Student: The target is the archaeal DUF4240 domain-containing protein, and the binder is a 64-residue minibinder.
Target sequence: MAKVSVGLRGWRFEESEIFSEEGEFKPLDEIPEDARERLVRLVNLVEEPCDACYLVHGDEEIQQCRQAAIVYGEPGEEVLLCSQHEPDFLYWFREEGGRELAGDDIFADAFHEWFVDDGRAPEGYAGIDHVETDPDDLPSPPDASEIQRRLEEGFEGERINLRDYGPQDDDSTPLEEGDLDDIDLDTDYPTK
Starting binder, the first reference: SEEELFEIIFRYKLERLRRAENFLERREILRSMLSSAKSFGPKAMNKFFPELMQEIMRMRYRFR

Predicted complex (target, then binder):
């Protein structure tokens, strides 16, 4: 598990492609082009509101939006979600035809239109796992002891990931279905 | 020198980023920093991007 997320969950990067042996980010021209483009895109995304929140609140109530925590989709056609609305996206992707649009230039627009039309996941679709991932309602983010354990394993700075960790195995979360079938893999594929 | 001036401004904007009170303020600062680096040229972008990413990771929750 040489893969990590940076700034948002969803997109995964090979650690060896983006970090030096000392654990610092490489210069951009030393990062492979695909990863480079996603990292540059992330700078534009990490402080954006959740797309679903923005569709509800608009510019005039933008302070009521939650900040994005997750990105799905290809660069340029991303959907940004907070943990509260991630279930709506996953339901749309899995059950309402979104998977067939992965990689299409209308991907994000199609989700937005469904959501504006009052598309929502059924209650309980994401279950307790989504409640546990909302920072406002849940225990702290992955804790400093996980980061410290990685540093003690010889990684300077952040070894952000270990092989068997994806976004991952978020793994205080039970492994049942959601983590396998659809978009869990090291592929992170709403966009595949 | 222009490179030294750019670096001073970059450090100033990083400090503003650290002091921002909410993500909307950070959004504006990040957009400004990227625009400045892009305007100054590829060398600036290449040189300062790693430090910008380190700051983003420090401010944001890291995921495994």
């Amino acid at each position: 598990m040489a893969k990590v997320s940076v700034g948002l969950r969803g997109w995964r990067f090979e650690e060896s492609e983006i970090f030096s042996e000392e654990g610092e980010f490489k210069p951009l021209d030393e990062i492979p082009e695909d990863a480079r483009e996603r990292l540059v895109r992330l700078v534009n995304l990490v402080e954006e509101p959740c797309d679903a929140c923005y569709l509800v609140h608009g510019d005039e109530e933008i302070q009521q939006c939650r900040q994005a925590a997750i990105v799905y989709g290809e660069p340029g056609e991303e959907v940004l979600l907070c943990s509260q609305h991630e279930p709506d996206f996953l339901y749309w992707f899995r059950e309402e035809g979104g998977r067939e649009l992965a990689g299409d230039d209308i991907f994000a627009d199609a989700f937005h239109e469904w959501f504006v039309d009052d598309g929502r996941a059924p209650e309980g679709y994401a279950g307790i796992d989504h409640v546990e991932t909302d920072p406002d309602d849940l225990p702290s983010p992955p804790d400093a002891s996980e980061i410290q354990r990685r540093l003690e394993e010889g990684f300077e700075g952040e070894r952000i990931n270990l092989r068997d960790y994806g976004p991952q195995d978020d793994d205080s979360t039970p492994l049942e279905e959601g983590d396998l079938d659809d978009i869990d893999l090291d592929t992170d594929y709403p966009t595949k | 020198s222009e490179e030294e001036l750019f670096e001073i401004i970059f450090r100033y904007k990083l400090e503003r980023l650290r002091r921002a009170e909410n993500f909307l303020e950070r959004r504006e600062i990040l957009r400004s920093m990227l625009s400045s680096a892009k305007s100054f040229g590829p060398k600036a972008m290449n040189k300062f991007f790693p430090e910008l990413m380190q700051e983003i990771m420090r401010m944001r929750y890291r995921f495994r």

Tutor: Everything we say about structures and effects comes from a structural model's predictions, which are plausible but have not been tested by experiment.

Student: The first design carries three substitutions, L30F, Q54S and I56L. What do they do?

Tutor: In the reference, binder L30 packs against target V43 and E47, Q54 against target F25, and I56 against target V43 and V46. Together the substitutions are predicted to impair binding, so the reference stays. F30 keeps V43 but loses E47, S54 hardly reaches F25, and L56 trades V43 for E47. Serine's small size may explain the lost F25 contact, but the three effects can't be separated.

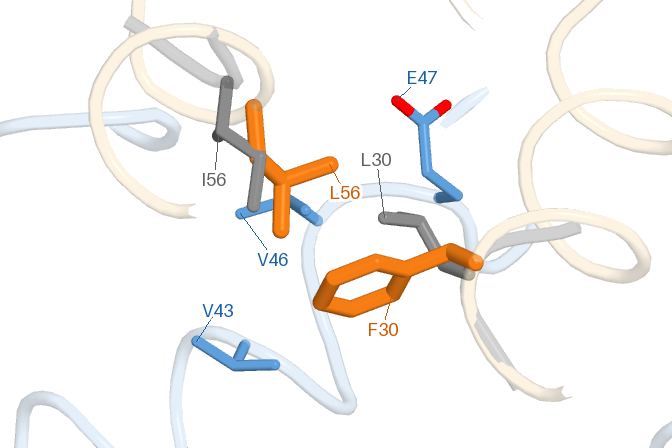
Binder substitutions L30F and I56L near target V43, V46 and E47, with the old side chains in gray, the new ones in orange and the target's residues in blue. The close-ups each come from a single predicted structure, whose polar contacts are dashed; the text goes by what most predictions agree on, which may be fewer bonds.

Student: Next come L24H and F49E, on the same reference. What surrounds those two residues?

Tutor: Binder L24 lies on target I62 and Q63, while F49 sits among target L28, L39, V40 and V43, a thoroughly greasy patch. The modelled interaction gets much weaker, and the reference is kept. The model finds no reliable placement for either new residue. A likely reason is that E49 brings a negative charge to a patch with nothing polar to offer it, though L24H may contribute.

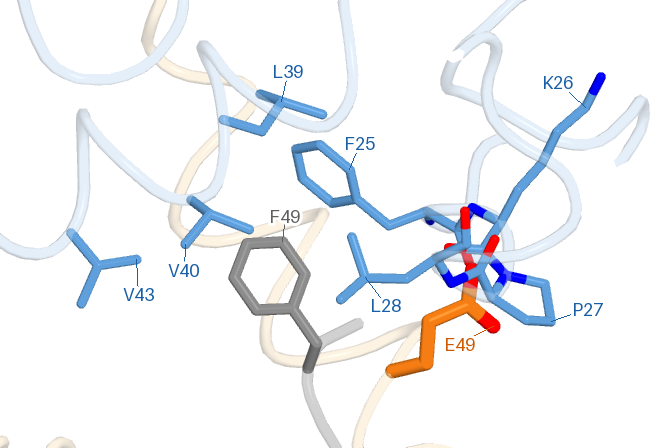
Binder substitution F49E near target F25, K26, P27, L28, L39, V40 and V43.

Student: What about F23Y with R27K? Both seem like mild changes.

Tutor: F23 spreads over target E47, E48, P49, R66 and Q67. R27 packs on E47 and E48 and forms a salt bridge with E48. This pair is predicted to weaken binding, so the reference doesn't change. K27 keeps all its partner's contacts, but Y23 holds only Q67, and neighbouring L24 loses Q63. The loss around position 23 is the likelier cause, since lysine preserves the positive charge.

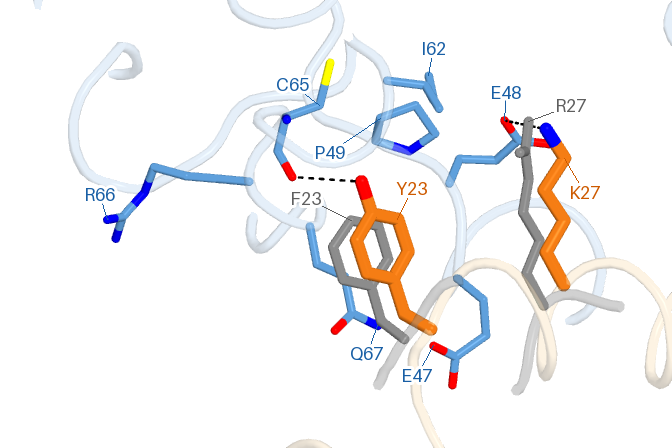
Binder substitutions F23Y and R27K near target E47, E48, P49, I62, C65, R66 and Q67.

Student: Suppose position 23 becomes methionine instead, F23M, alongside Q54T?

Tutor: The starting points are the same: F23 on that E47-to-Q67 surface, Q54 on F25. Here the design is predicted to improve binding and becomes the new reference. M23 keeps E47, E48, P49 and Q67, giving up only R66, while T54 moves from F25 to target F155. Methionine's flexible, greasy chain may suit this surface, but the contacts don't fully explain the gain: L24 loses Q63, and N46 loses a side-chain hydrogen bond to the backbone of L28.

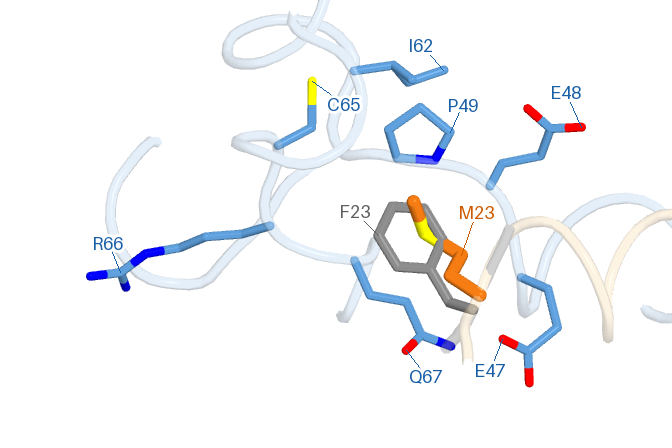
Binder substitution F23M near target E47, E48, P49, I62, C65, R66 and Q67.

Student: On that new reference, the next design has R26I, F63L and R64Y. Which of these residues is doing work beforehand?

Tutor: Mainly R26, which packs on target E47 and forms a salt bridge with it. F63 and R64 have no steady target contact. The three together are predicted to impair binding severely, and the reference stands. I26 still packs on E47 but can't pair with its charge. Y64 gains a hydrogen bond to E47 and packing on Q67, which evidently doesn't compensate. Losing the salt bridge is a reasonable suspect, though not an isolated one.

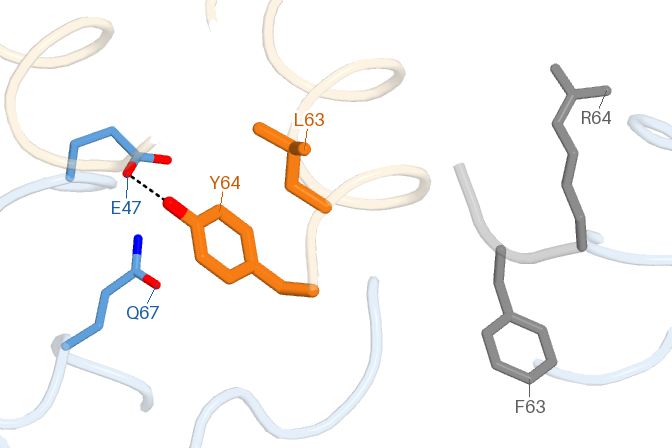
Binder substitutions R64Y and F63L near target E47 and Q67.

Student: Now F49I, Y61F and F63Q. Position 49 is back, this time with a smaller greasy residue.

Tutor: F49 covers L28, L39, V40 and V43. Y61 only grazes target Q148, L151 and E152, and F63 has no steady contact. Binding is predicted to strengthen with this set, which is carried forward as the reference. Oddly, I49 itself touches only L28, and F61 and Q63 add little. However, M45 now reaches V40, and P50 swaps F25 for P27 and L28. Perhaps the smaller isoleucine leaves room for its neighbours to settle, but no single substitution can claim the credit.

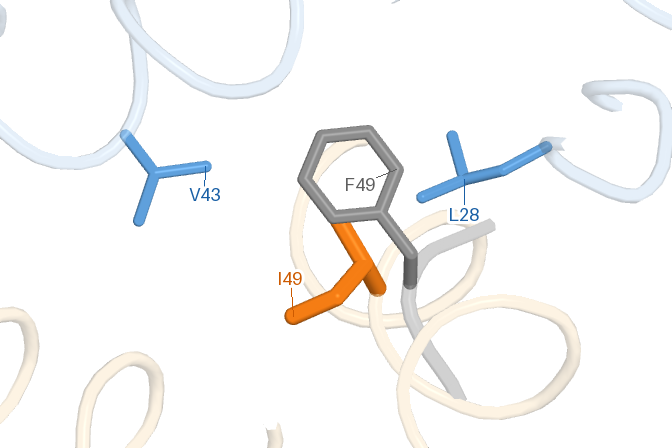
Binder substitution F49I near target L28 and V43.

Student: How does the reference respond to F61A and R64Q?

Tutor: Neither F61 nor R64 has a steady target contact to lose. Predicted binding is essentially unchanged, so the reference remains. A61 and Q64 make no steady contacts either, which fits the flat result.

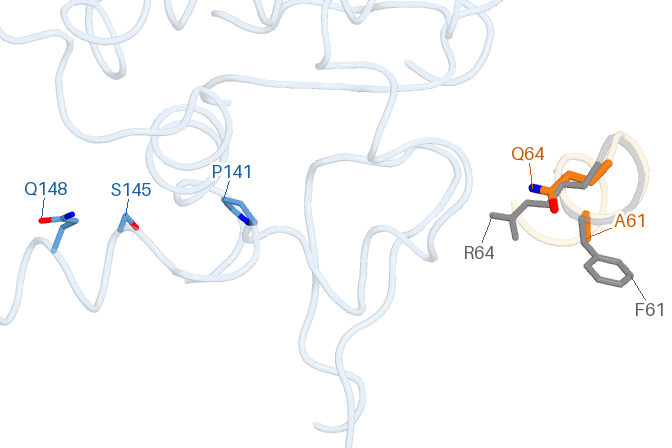
Binder substitutions F61A and R64Q near target P141, S145 and Q148.

Student: Then E7Q and M45I?

Tutor: E7 has no steady contact with the target, whereas M45 packs on L28 and V40. The modelled interaction becomes far weaker, and this design is dropped. I45 loses V40 and only brushes L28, while R27 stops packing on E47. Isoleucine is shorter than methionine and may not reach as well. New contacts from L24 to Q63 and M53 to V43 don't rescue the design.

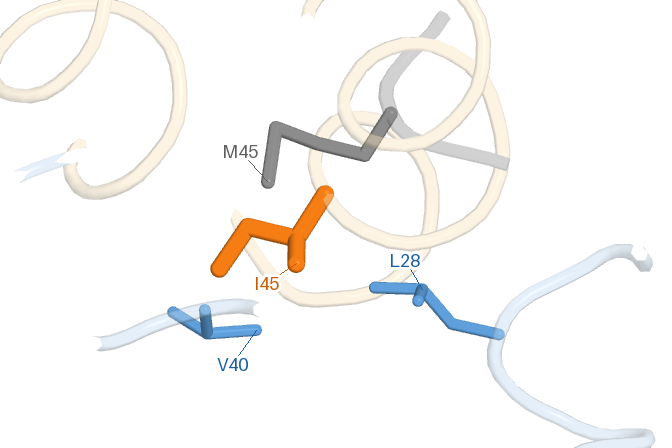
Binder substitution M45I near target L28 and V40.

Student: The next one changes the start of the chain and the interface helix: S1G, E2R and L52N.

Tutor: S1 and E2 have no steady target contact; L52 packs on V43. As a set, they are predicted to weaken binding drastically, leaving the reference in place. None of the new residues gets a trustworthy position in the model. The plainest explanation is L52N, which puts a polar side chain against a greasy valine, but the other two changes can't be ruled out.

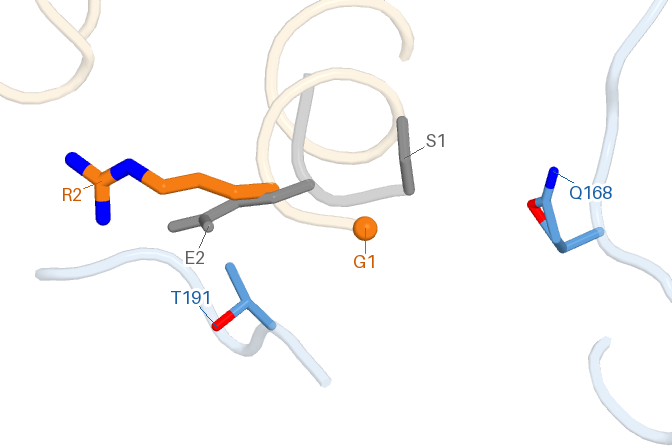
Binder substitutions E2R and S1G near target Q168 and T191.

Student: And E2F, M23T and M57E together?

Tutor: M23 packs on target E47, P49 and Q67, and M57 on V6 and F25, while E2 is without steady contact. Again a large loss of binding is predicted, and the reference is retained. The model can't place the new side chains with confidence. A charged E57 beside V6 and F25 is a poor chemical match, and the shorter T23 may also give up packing; their shares are unknown.

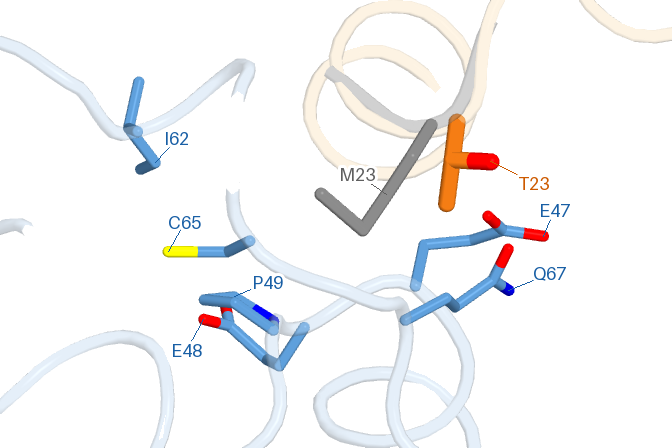
Binder substitution M23T near target E47, E48, P49, I62, C65 and Q67.

Student: What happens with E51L and R64Q?

Tutor: Both residues lack steady target contact in the reference. The prediction barely moves, so the reference is unchanged. L51 and Q64 find no steady partner, so there is little here to strengthen or weaken the interface.

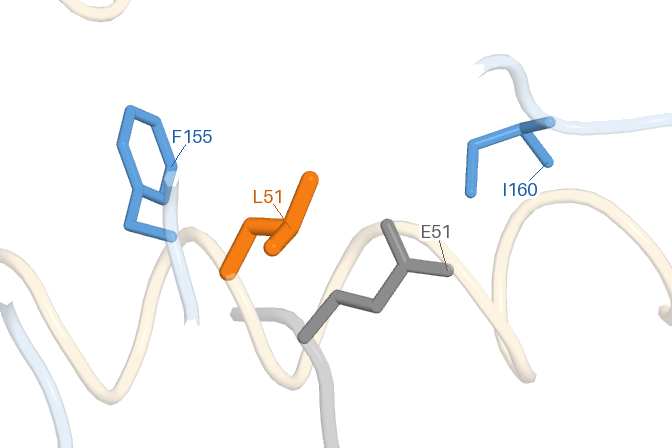
Binder substitution E51L near target F155 and I160.

Student: The next design puts the phenylalanine back with I49F, and adds R31K. Does the ring regain its contacts?

Tutor: Before the change, I49 packs on L28 and R31 forms a salt bridge with target E48. The ring does regain L28, L39, V40 and V43, yet the design is predicted to impair binding and isn't adopted. K31 keeps the salt bridge. Meanwhile M45 loses V40, P50 loses L28 and M53 loses L39. The bulky ring probably crowds these neighbours, so more contacts at one position need not mean a better interface.

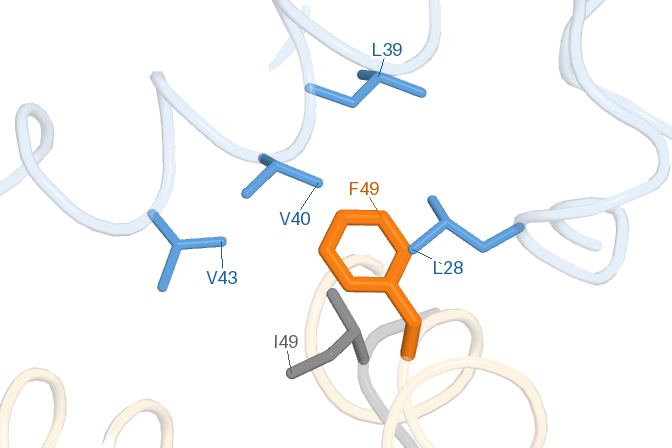
Binder substitution I49F near target L28, L39, V40 and V43.

Student: If a ring goes in at position 57 instead, M57F, with K13A?

Tutor: M57 rests on V6 and F25; K13 has no steady target contact. The modelled interaction gets weaker, and the reference holds. F57 loses both partners and merely skims S5 and G7. A stiff, bulky ring may fit this spot less well than flexible methionine.

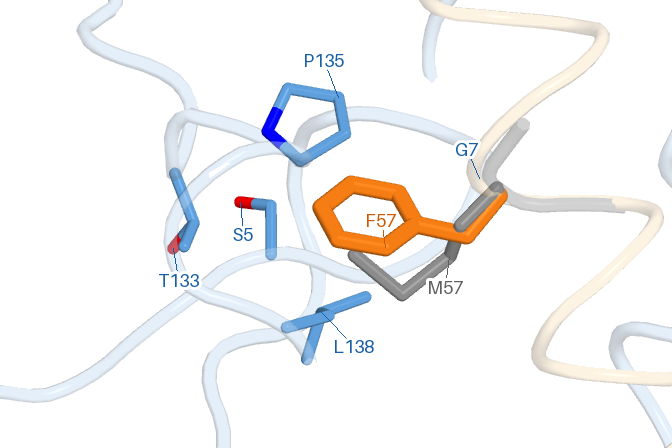
Binder substitution M57F near target S5, G7, T133, P135 and L138.

Student: Now L30I, M53L and R64Q.

Tutor: L30 packs on E47, M53 on F25 and L39, and R64 on nothing steadily. This combination is predicted to improve binding and becomes the reference. I30 turns to V43, L53 adds V43 to its existing partners, and Q64 just grazes P167. Nearby, T54 gains L162 and M57 gains Y165. Better greasy packing around V43 is a fair inference, shared between positions 30 and 53.

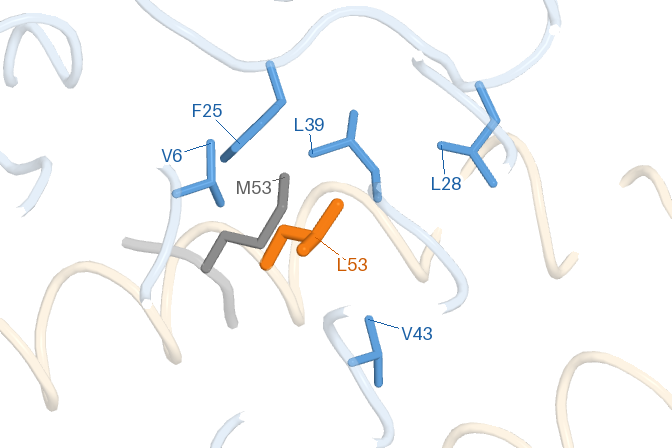
Binder substitution M53L near target V6, F25, L28, L39 and V43.

Student: On that reference, consider P50S, L53F and R58K.

Tutor: P50 packs on P27 and L28, L53 on F25, L39 and V43, and R58 on L151 and Y165. The trio is predicted to weaken binding greatly, so it is rejected. F53 gains V6 and L42, but S50 barely meets F25 and K58 loses its contacts. I30 also lets go of V43, and M45 of L28 and V40. A larger ring at 53 may disturb its neighbours, while small, polar serine packs poorly; the blame can't be divided.

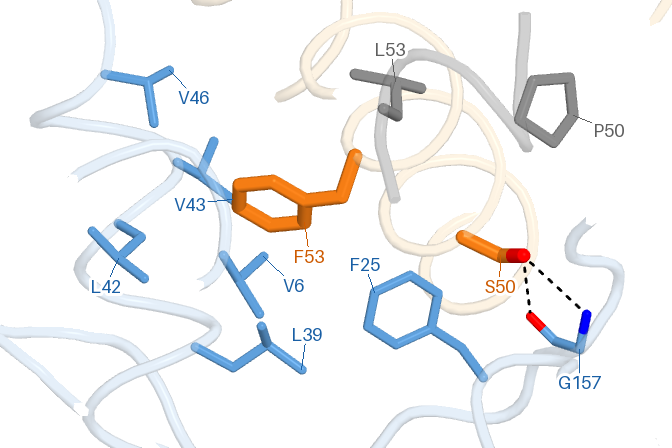
Binder substitutions L53F and P50S near target V6, F25, L39, L42, V43, V46 and G157.

Student: So which design finishes as the best?

Tutor: The reference carrying L30I, M53L and R64Q, along with the earlier accepted substitutions. It is predicted to bind far better than the starting binder.
Final binder: SEEELFEIIFRYKLERLRRAENMLERREIIRSMLSSAKSFGPKAMNKFIPELLTEIMRMRFRQQ

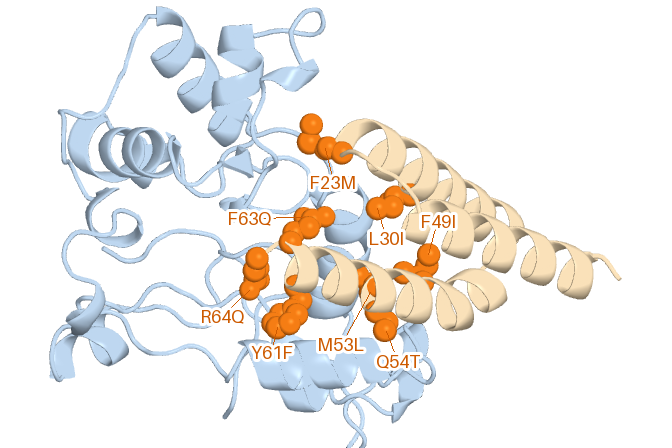
The whole final complex, with the target in pale blue, the binder in pale orange and the side chains that differ from the start as orange spheres.

Student: What does this target want from a binder, then?

Tutor: The predictions favor a greasy core around target F25, L28, L39, V40 and V43, filled by well-fitted side chains. Isoleucine looks better than phenylalanine at 49, and glutamate there appears in a badly weakened design. Methionine is favored at 45 and 57, leucine at 52 and 53, isoleucine at 30 and proline at 50, though most of that evidence comes from combined substitutions. Avoid charge or extra bulk at 57, and be wary of polar residues at 52.

Beside this core, target E47 and E48 call for positive charge. R26 pairs with E47, and R27 and R31 with E48; lysine keeps the salt bridge at 27 and 31, but both lysine designs score no gain. Methionine at 23 covers the neighbouring surface better than tyrosine seems to. N46 and R60 hydrogen-bond to the target in the final model, but neither is ever substituted, so their importance is untested. Positions 51, 61 and 64 tolerate some changes with little predicted effect, making them weaker places to look for gains.